# Mutating a minibinder against a DUF6314 protein

The target was a DUF6314 domain-containing protein from Rhodobacterales.

Target sequence: MSLPRRLSDFEGHWSLTRTILDMQAGQVVQADGHTVLSPTEDGLIYDEEVTLRVPRQAEMKGTRRYLWHAAGEAIAINFDDGRYFHRLALGQAHASDHHDCPPDSYYAVYDFSAWPVWSVRWIVSGPRKSYEMSTEYRLR

Starting binder sequence: MDDYEIEAERDGDEITVYVRRKGSPRAQKARASADDPDRLVFEYPFSDPDLDVPIALFPAVIEASEAAR

In silico complex, binder last:
Amino acid sequence: MSLPRRLSDFEGHWSLTRTILDMQAGQVVQADGHTVLSPTEDGLIYDEEVTLRVPRQAEMKGTRRYLWHAAGEAIAINFDDGRYFHRLALGQAHASDHHDCPPDSYYAVYDFSAWPVWSVRWIVSGPRKSYEMSTEYRLR
Amino acid sequence: MDDYEIEAERDGDEITVYVRRKGSPRAQKARASADDPDRLVFEYPFSDPDLDVPIALFPAVIEASEAAR
């Protein structure tokens, strides 16, 4: 079974599919698009662009940027302004971490068991936010 | 909903809808063309406490964009 072992294993162009189960709105949102993980001096820049399909609304777009850095046997993932977000442990088929920003709680579960197909599930809860977001990545 | 502020502005053909969680230092800037105010582009980092926008608010964001046309 192959597994990602180092930051550079993620470099490249990934197609993605995504399902968002939004408990607050009682809706299922589908998305698809791509992510590019591009090298920099200090790591990789994660750039995502997706098309969002929200029931009964015009098609919309979303973008995201994260900064990925090697941190020993893990990857440190920061927001685009450099604030720490969460950690992705390498060398195992499943990894999880959390990020608490009261009153909200964010949990991630990564699955590398079918590498280079990989996925992440985010479980987000709080007074105004309640959703599960599942994303699957495939090399383009 | 009471925890968020929504404001829109128009500059030429571009509409920007600002969505801010009260007390947050940052606001989402969802953008659309004035010709298509319901076709928004979010800087929508899911799992970003400052910028992710509850999907339940999307109708209000679209309404604000349409009102700014």
């Amino acid at each position: 079974m192959s597994l990602p072992r180092r930051l550079s294993d993620f470099e490249g162009h990934w197609s993605l599919t995504r399902t968002i189960l939004d408990m607050q709105a009682g809706q299922v949102v589908q998305a698809d698009g791509h992510t590019v993980l591009s090298p920099t001096e200090d790591g990789l820049i994660y750039d995502e662009e997706v098309t969002l399909r929200v029931p009964r609304q015009a098609e919309m777009k979303g973008t995201r940027r994260y900064l990925w850095h090697a941190a020993g046997e893990a990857i440190a993932i920061n927001f685009d302004d450099g604030r720490y977000f969460h950690r992705l442990a390498l060398g195992q088929a499943h990894a999880s971490d959390h990020h608490d920003c009261p009153p909200d709680s964010y949990y991630a579960v990564y699955d590398f068991s079918a590498w280079p197909v990989w996925s992440v599930r985010w479980i987000v809860s709080g007074p105004r936010k309640s959703y599960e977001m599942s994303t699957e990545y495939r090399l383009r | 909903m009471d925890d968020y502020e929504i404001e829109a502005e128009r500059d030429g053909d571009e509409i920007t809808v600002y969505v801010r969680r009260k007390g947050s230092p940052r606001a989402q800037k969802a953008r659309a063309s004035a010709d298509d105010p319901d076709r928004l582009v979010f800087e929508y980092p899911f799992s970003d406490p400052d910028l992710d926008v509850p999907i339940a608010l999307f109708p209000a964001v679209i309404e604000a964009s349409e009102a700014a046309r």

All structures and binding outcomes here are model predictions, and none was measured experimentally.

## 1. L40Y/P45L

L40Y/P45L was predicted to destabilize the complex and was not kept. In the starting binder, loop residue L40 packed against target M60 and formed a backbone hydrogen bond with target K61, while P45 rested on target R64. Both mutations added bulk, and leucine also removed proline's backbone constraint. The variant could not be placed reliably, leaving the cause unresolved.

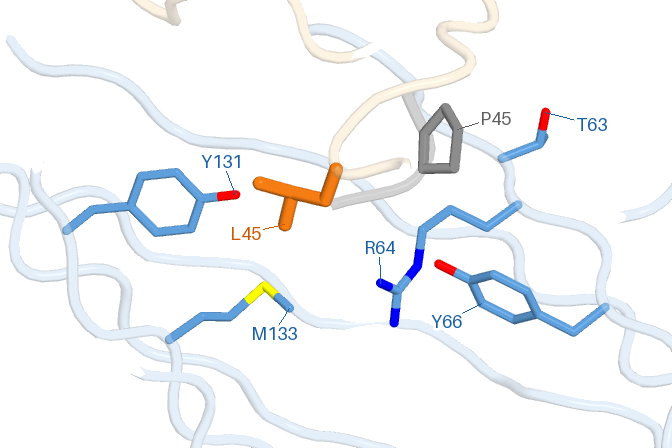
P45L near target T63, R64 and Y66, with the old side chain gray, the new one orange and target residues blue. Only one of the repeated predictions is pictured each time, with dashes for its possible hydrogen bonds; the text goes by what most predictions agree on, which may be fewer bonds.

## 2. D48I/F58V

With D48I/F58V, predicted binding was reduced, so the parent sequence stayed. Binder loop residue D48 had lain against target F79, whereas isoleucine only grazed target R64 and Y66. On the binder helix, F58 had covered target V54 and M60; the smaller valine met M60 and Q57. Binder D38 and I62 also lost their contacts. Either mutation could have loosened the fit.

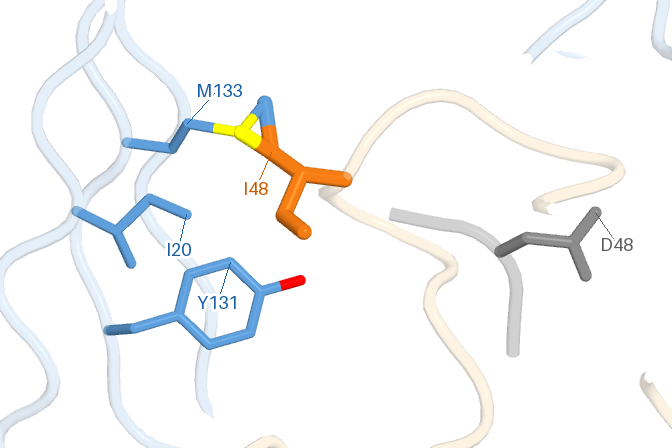
D48I with target I20, Y131 and M133, the old binder laid onto the new pose.

## 3. R21K/D48L/D52A

R21K/D48L/D52A was expected to be a much weaker binder and was dropped. Binder R21, on a strand, had formed a salt bridge with target D104, and D48 had touched target F79. In the binder loop, D52 had hydrogen-bonded to target Y106 and Y131 and paired with K129. Lysine preserved the charge at 21, but alanine could supply none of the side-chain bonds at 52. That loss was a plausible cause, though no dependable pose emerged.

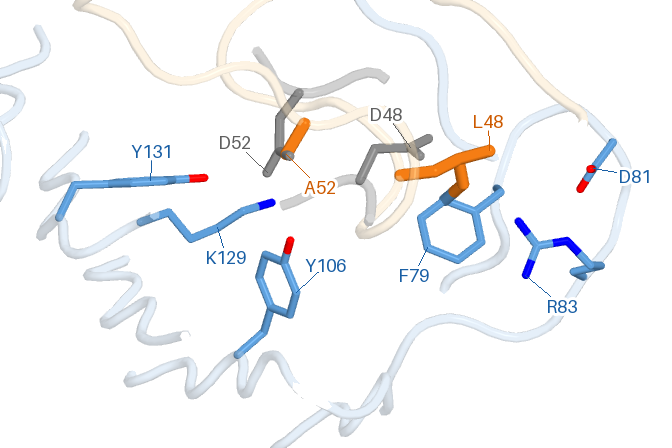
D48L and D52A with target F79, R83, Y106, K129 and Y131.

## 4. R26M/P59Y

For R26M/P59Y, predicted affinity decreased sharply, and the parent sequence was retained. Binder loop residue R26 had sat near the like charge of target R83, and P59, on the helix, had just brushed target Q57. Methionine should have relieved the repulsion, yet the variant had no credible placement. The old contacts did not explain the result.

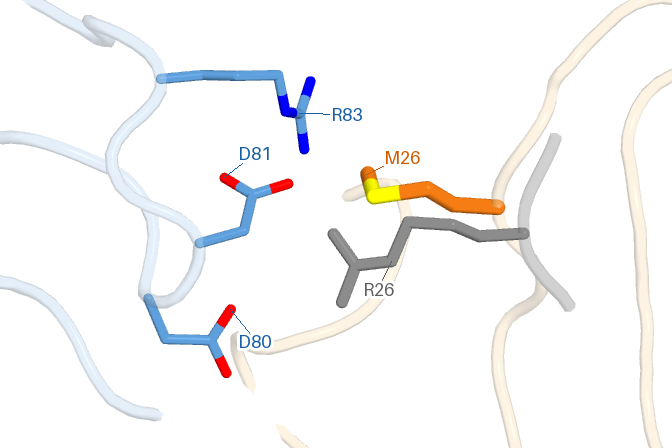
R26M near target D80, D81 and R83, the variant laid onto the earlier design's pose.

## 5. L40F/I55L

L40F/I55L gave weaker predicted binding and was set aside. Binder F40 kept the backbone bond to target K61 but lost leucine's packing on target M60, and binder D38 left target A58. On the helix, L55 touched target D22 and V29 just as isoleucine had. New hydrogen bonds from the backbone of binder F42 and E43 to target T63 apparently did not compensate.

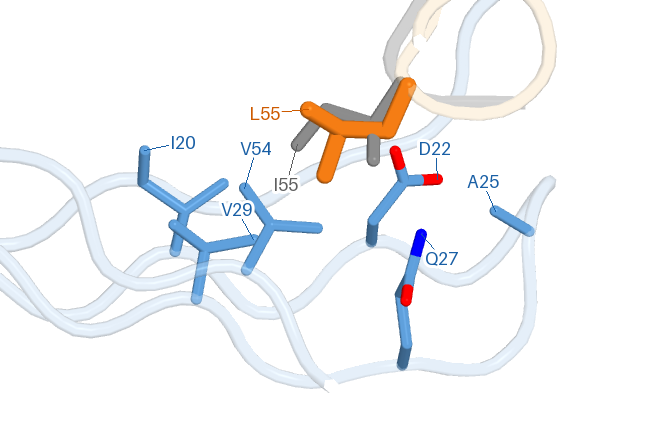
I55L among target I20, D22, V29 and V54.

## 6. R39Q/F42M

R39Q/F42M left predicted binding essentially unchanged and was not adopted. Binder loop residue R39 had only skimmed target A58 and E59, and glutamine made no lasting contact. On the binder's pairing strand, M42 reproduced phenylalanine's packing on target M60 and its backbone bonds with K61 and T63. An aromatic ring therefore seemed unnecessary there.

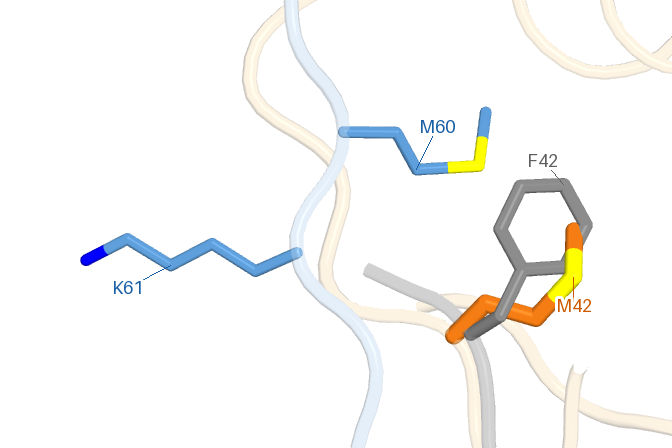
F42M beside target M60 and K61.

## 7. D3W/P54E

D3W/P54E was predicted to destabilize the complex severely, so neither mutation was kept. Near the binder's N-terminus, D3 had formed a salt bridge with target R128, while loop residue P54 lightly touched target R128 and K129. Tryptophan removed a complementary charge, and glutamate added one at the cost of proline's rigidity. With the pose uncertain, their effects could not be separated.

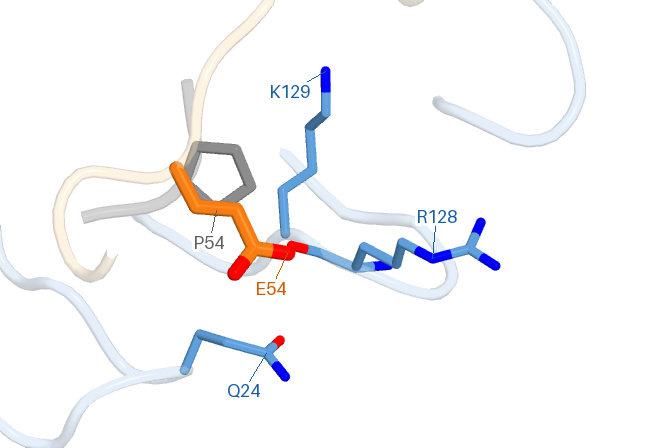
P54E near target Q24, R128 and K129.

## 8. D38K/F46D/E63A

With D38K/F46D/E63A, predicted affinity decreased, and the parent sequence stood. Binder D38 had touched target A58, and E63, on the helix, had no persistent partner. Binder loop residue F46 had nestled among target I20, L52, Y131 and M133. A carboxylate is costly to bury in such nonpolar surroundings, making F46D the likeliest cause, although the variant lacked a trustworthy pose.

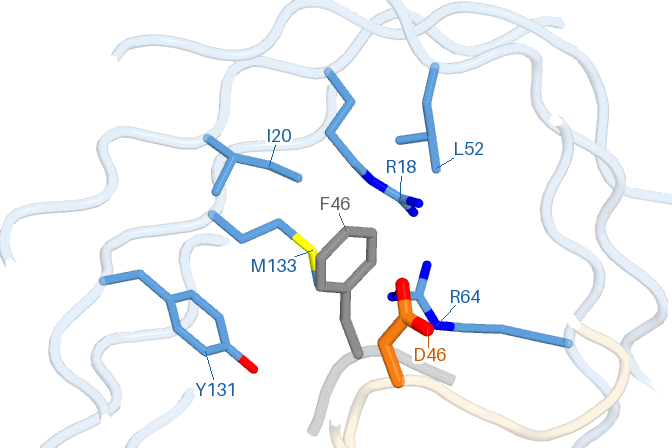
F46D among target I20, L52, R64, Y131 and M133.

## 9. F46D/F58N

F46D/F58N greatly reduced predicted binding and was discarded. Polar groups replaced both the binder ring that lay against target I20, L52, Y131 and M133 and the one that covered target V54 and M60. No reliable arrangement was found. The result was consistent with both patches needing hydrophobic partners, though neither mutation was tested alone.

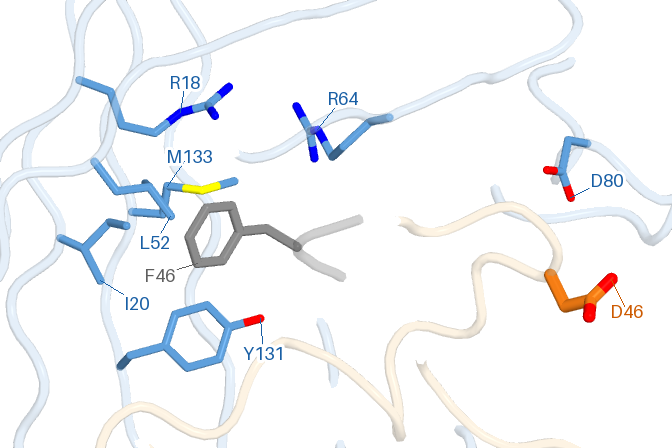
F46D with target I20, L52, Y131 and M133, the variant laid onto the earlier design's pose.

## 10. F46L/S47G/I62Q

F46L/S47G/I62Q was predicted to stabilize the complex and became the parent sequence. Binder L46 kept phenylalanine's contacts with target Y131 and M133 but exchanged I20 and L52 for F85, Y106 and W122; its backbone bond moved from target R64 to Y66. Binder S47 had touched target W122 and bonded through its backbone to Y131, whereas G47 bonded to target H99.

On the helix, Q62 retained isoleucine's packing on target Q57 and added hydrogen bonds to it and to the target A58 backbone. Binder D50 lost its salt bridge with target R83. Glycine may have let the loop seat leucine among the aromatics, but the gain belonged to all three mutations together.

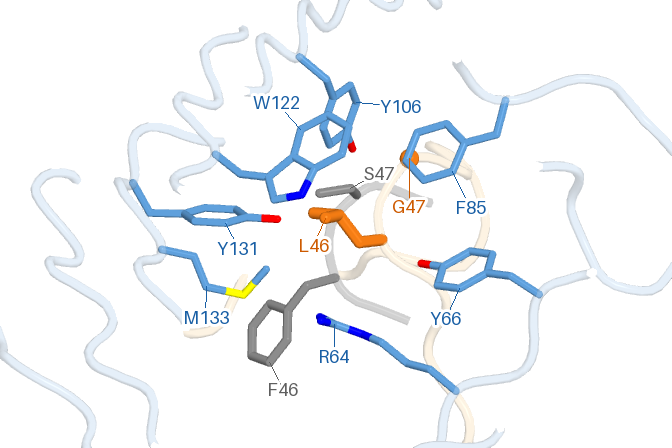
F46L and S47G with target Y66, F85, Y106, W122, Y131 and M133.

## 11. Y4F/I55E

For Y4F/I55E, predicted binding was far weaker, and the variant was dropped. Binder strand residue Y4 had rested on target R128, a contact phenylalanine did not sustain; binder M1 and P54 left R128 too. On the helix, I55 had packed against target I20, while glutamate sat near the negative charge of target D22. Repulsion in place of hydrophobic packing probably contributed.

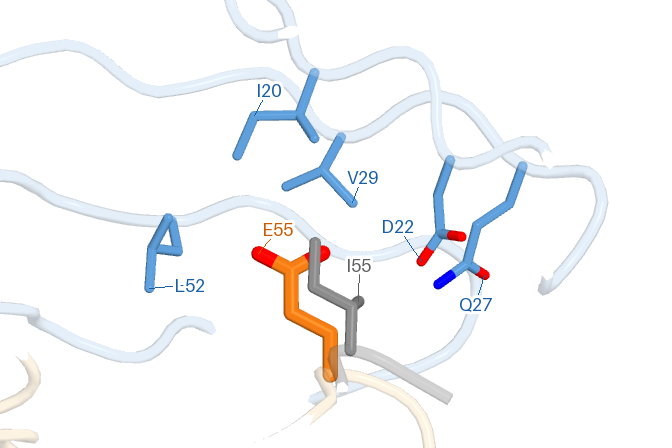
I55E near target I20, D22 and V29.

## 12. P49M/D52R

P49M/D52R was expected to be a far weaker binder and was not carried forward. Binder loop residue P49 had touched target C101, and D52 had hydrogen-bonded to target Y106, Y131 and K129. Arginine would put a long, positive side chain beside that lysine, which could have disrupted the site. The pose was too uncertain to confirm this or to assess methionine.

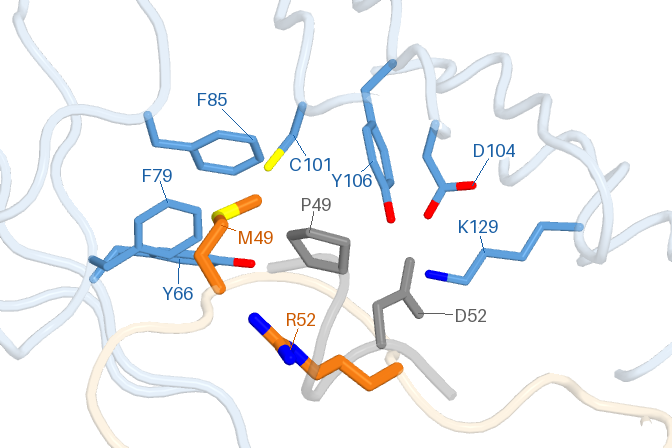
P49M and D52R with target C101, Y106 and K129, the variant laid onto the earlier design's pose.

## 13. Y44L/P49G

With Y44L/P49G, predicted affinity increased, and this variant became the parent sequence. Just past the binder's pairing strand, L44 gave up tyrosine's contact with target L52 but kept the packing on G62 and backbone bonds to T63 and R64. Binder G49 traded proline's contact with target C101 for a backbone bond to target K129, perhaps helped by glycine's flexibility. Target M60 gained binder Q62 as a partner and lost L40. Neither mutation could be credited alone.

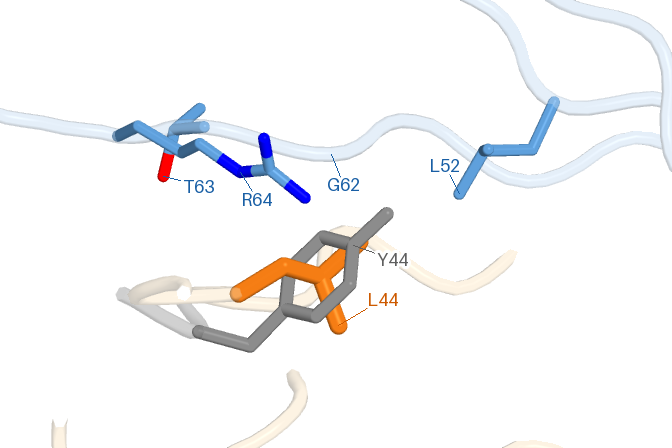
Y44L beside target L52, G62, T63 and R64.

## 14. R26F/D52Q

R26F/D52Q strongly decreased predicted affinity, leaving the parent sequence in place. Binder F26 removed the like-charge pairing with target R83 but found no steady partner. Binder D52 had bonded to target Y106 and Y131 and formed a salt bridge with K129; glutamine merely packed on Y131. Binder Y4 and P54 also left target R128. Together with the alanine and arginine variants, this suggested that position 52 needed a short, negatively charged side chain.

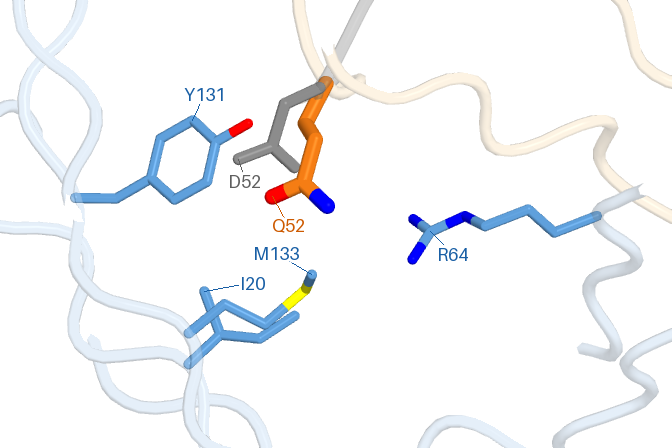
D52Q with target I20, R64, Y131 and M133, the old binder laid onto the new pose.

## 15. Q28A/P45G

Q28A/P45G improved predicted binding and was adopted as the parent sequence. Binder strand position 28 had no stable target contact before or after, and G45 lost proline's faint touch on target Y66. The gains were next door: binder L44 now packed on target T63 and R64, and L46 on R64. Binder L44 lost its hydrogen bond to R64, and Q62 its bond to target Q57. Glycine may have let the flanking leucines settle, although an effect of Q28A could not be excluded.

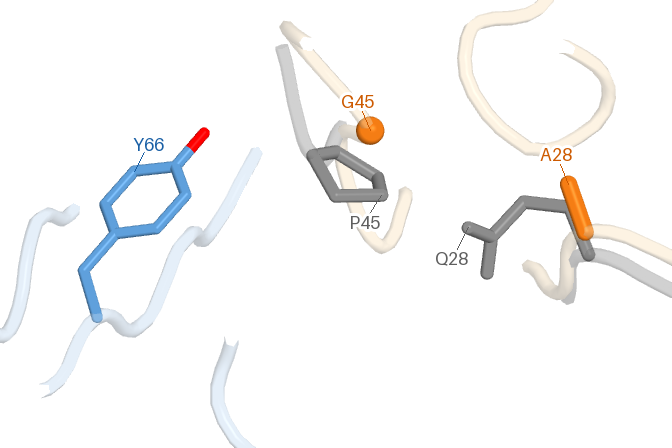
P45G and Q28A, with target Y66.

## 16. F42E/G47V/F58M

F42E/G47V/F58M was predicted to destabilize the complex substantially and was not kept. Binder F42 and F58 had both packed on target M60, with F58 also reaching target L52, while the G47 backbone bonded to target H99. Glutamate put a charge by a hydrophobic patch, valine restricted the loop, and methionine removed a ring. Any could have mattered, as the variant had no well-defined pose.

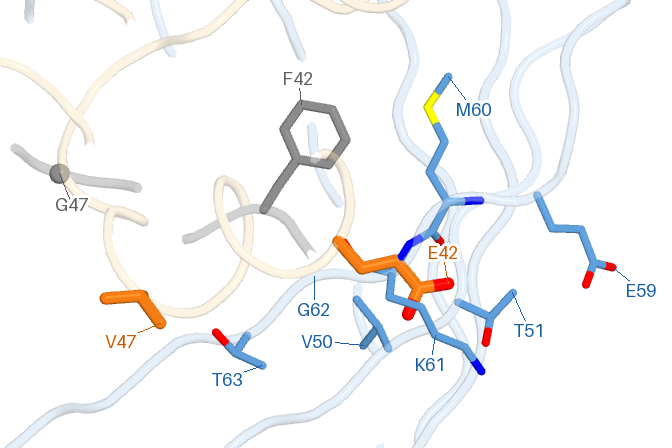
F42E and G47V with target M60, K61, G62 and T63, the variant laid onto the earlier design's pose.

## 17. E43S/G47S

With E43S/G47S, predicted binding was much reduced, so the parent sequence stayed. Binder strand position 43 grazed target T63 with either side chain. Binder S47 lost glycine's bond to target H99 and only brushed target D80, D81 and R83. The pose shifted, L46 left target Y66 and W122, and binder D50 approached the like charge of target D104. Serine had been accommodated in the starting binder, so the remodelled loop may have come to depend on glycine.

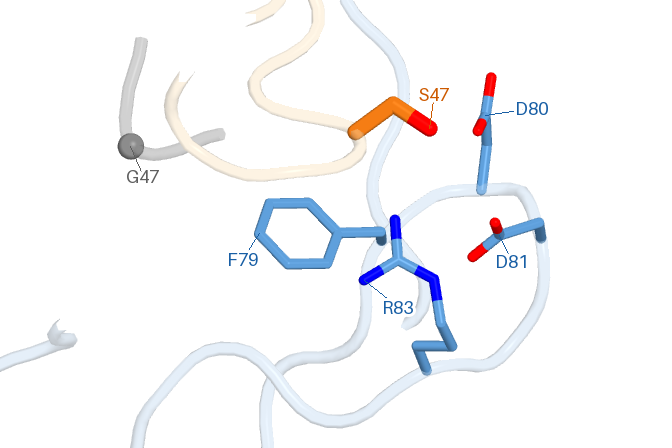
G47S near target F79, D80, D81 and R83, the old binder laid onto the new pose.

## 18. Y4Q/G49F

Y4Q/G49F was expected to be a much weaker binder and was discarded. Binder Q4 lost tyrosine's packing on target R128. The G49 backbone had bonded to target Y106 and K129, but phenylalanine made no consistent contact. Binder D52 also lost its packing on Y106 and its backbone bond to K129, suggesting that the bulky residue disturbed the surrounding loop.

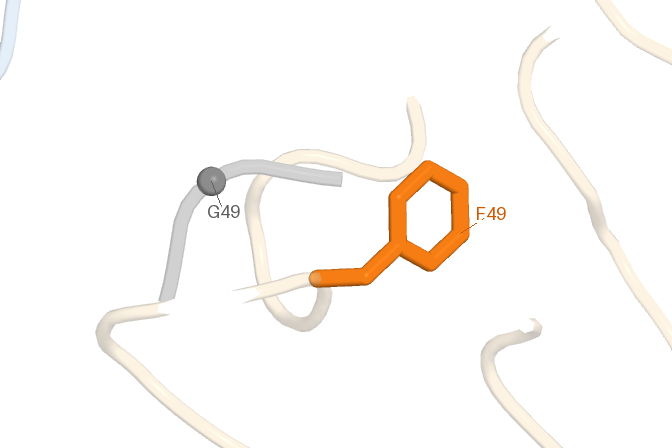
G49F, the old binder laid onto the new pose, with no target residue close enough to be drawn.

## 19. L46M/G47S

For L46M/G47S, predicted affinity decreased steeply, and the parent sequence was retained. Binder L46 had packed on target R64, Y106, W122 and M133 and bonded to Y66, whereas methionine merely grazed target D80. Serine again lost the bond to target H99, only skimming R83. A new salt bridge from binder R21 to target D104 did not make up for this. The shared G47S mutation was a likely contributor here and in variant 17, though it was never isolated.

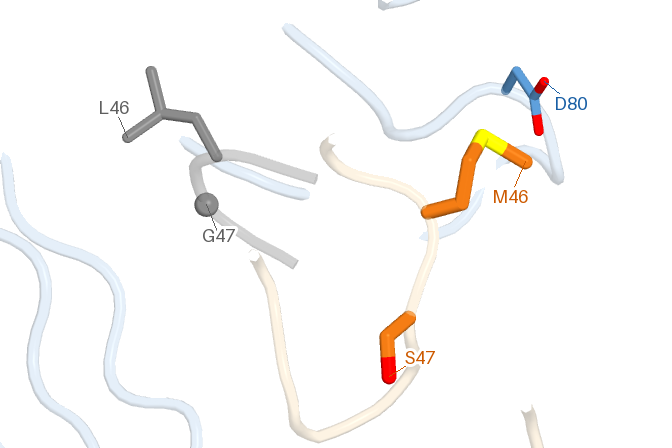
L46M and G47S with target D80, the old binder laid onto the new pose.

## What the predictions favored

Variant 15 was the best overall, carrying Q28A/Y44L/P45G/F46L/S47G/P49G/I62Q. Its predicted binding was far stronger than that of the starting binder, and its interface was modelled with confidence.

Final binder sequence: MDDYEIEAERDGDEITVYVRRKGSPRAAKARASADDPDRLVFELGLGDGDLDVPIALFPAVQEASEAAR

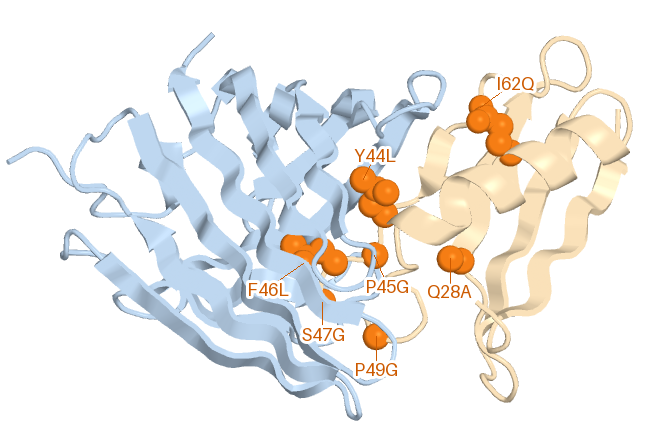
The final complex, with the target pale blue, the binder pale orange and side chains that differ from the start as orange spheres.

The predictions favored backbone pairing of binder positions 42 and 44 with target K61 and T63, supported by phenylalanine or methionine at 42 against target M60. In the following loop they favored leucines at 44 and 46, the latter against target R64, Y106, W122 and M133. Glycines at 45, 47 and 49 probably let this loop fit closely, with backbone bonds from 47 to target H99 and from 49 to Y106 and K129.

Binder D52 supplied a short acidic side chain for target Y106, Y131 and K129, while D3 and Y4 held target R128 and D48 met F79 and R83. On the helix, hydrophobic I55 and F58 covered target I20, V29, L52 and M60.

The changes to avoid, as inferred from combined mutations, were acidic residues at binder positions 42, 46 or 55, replacement of D52, and larger residues in place of G47 or G49.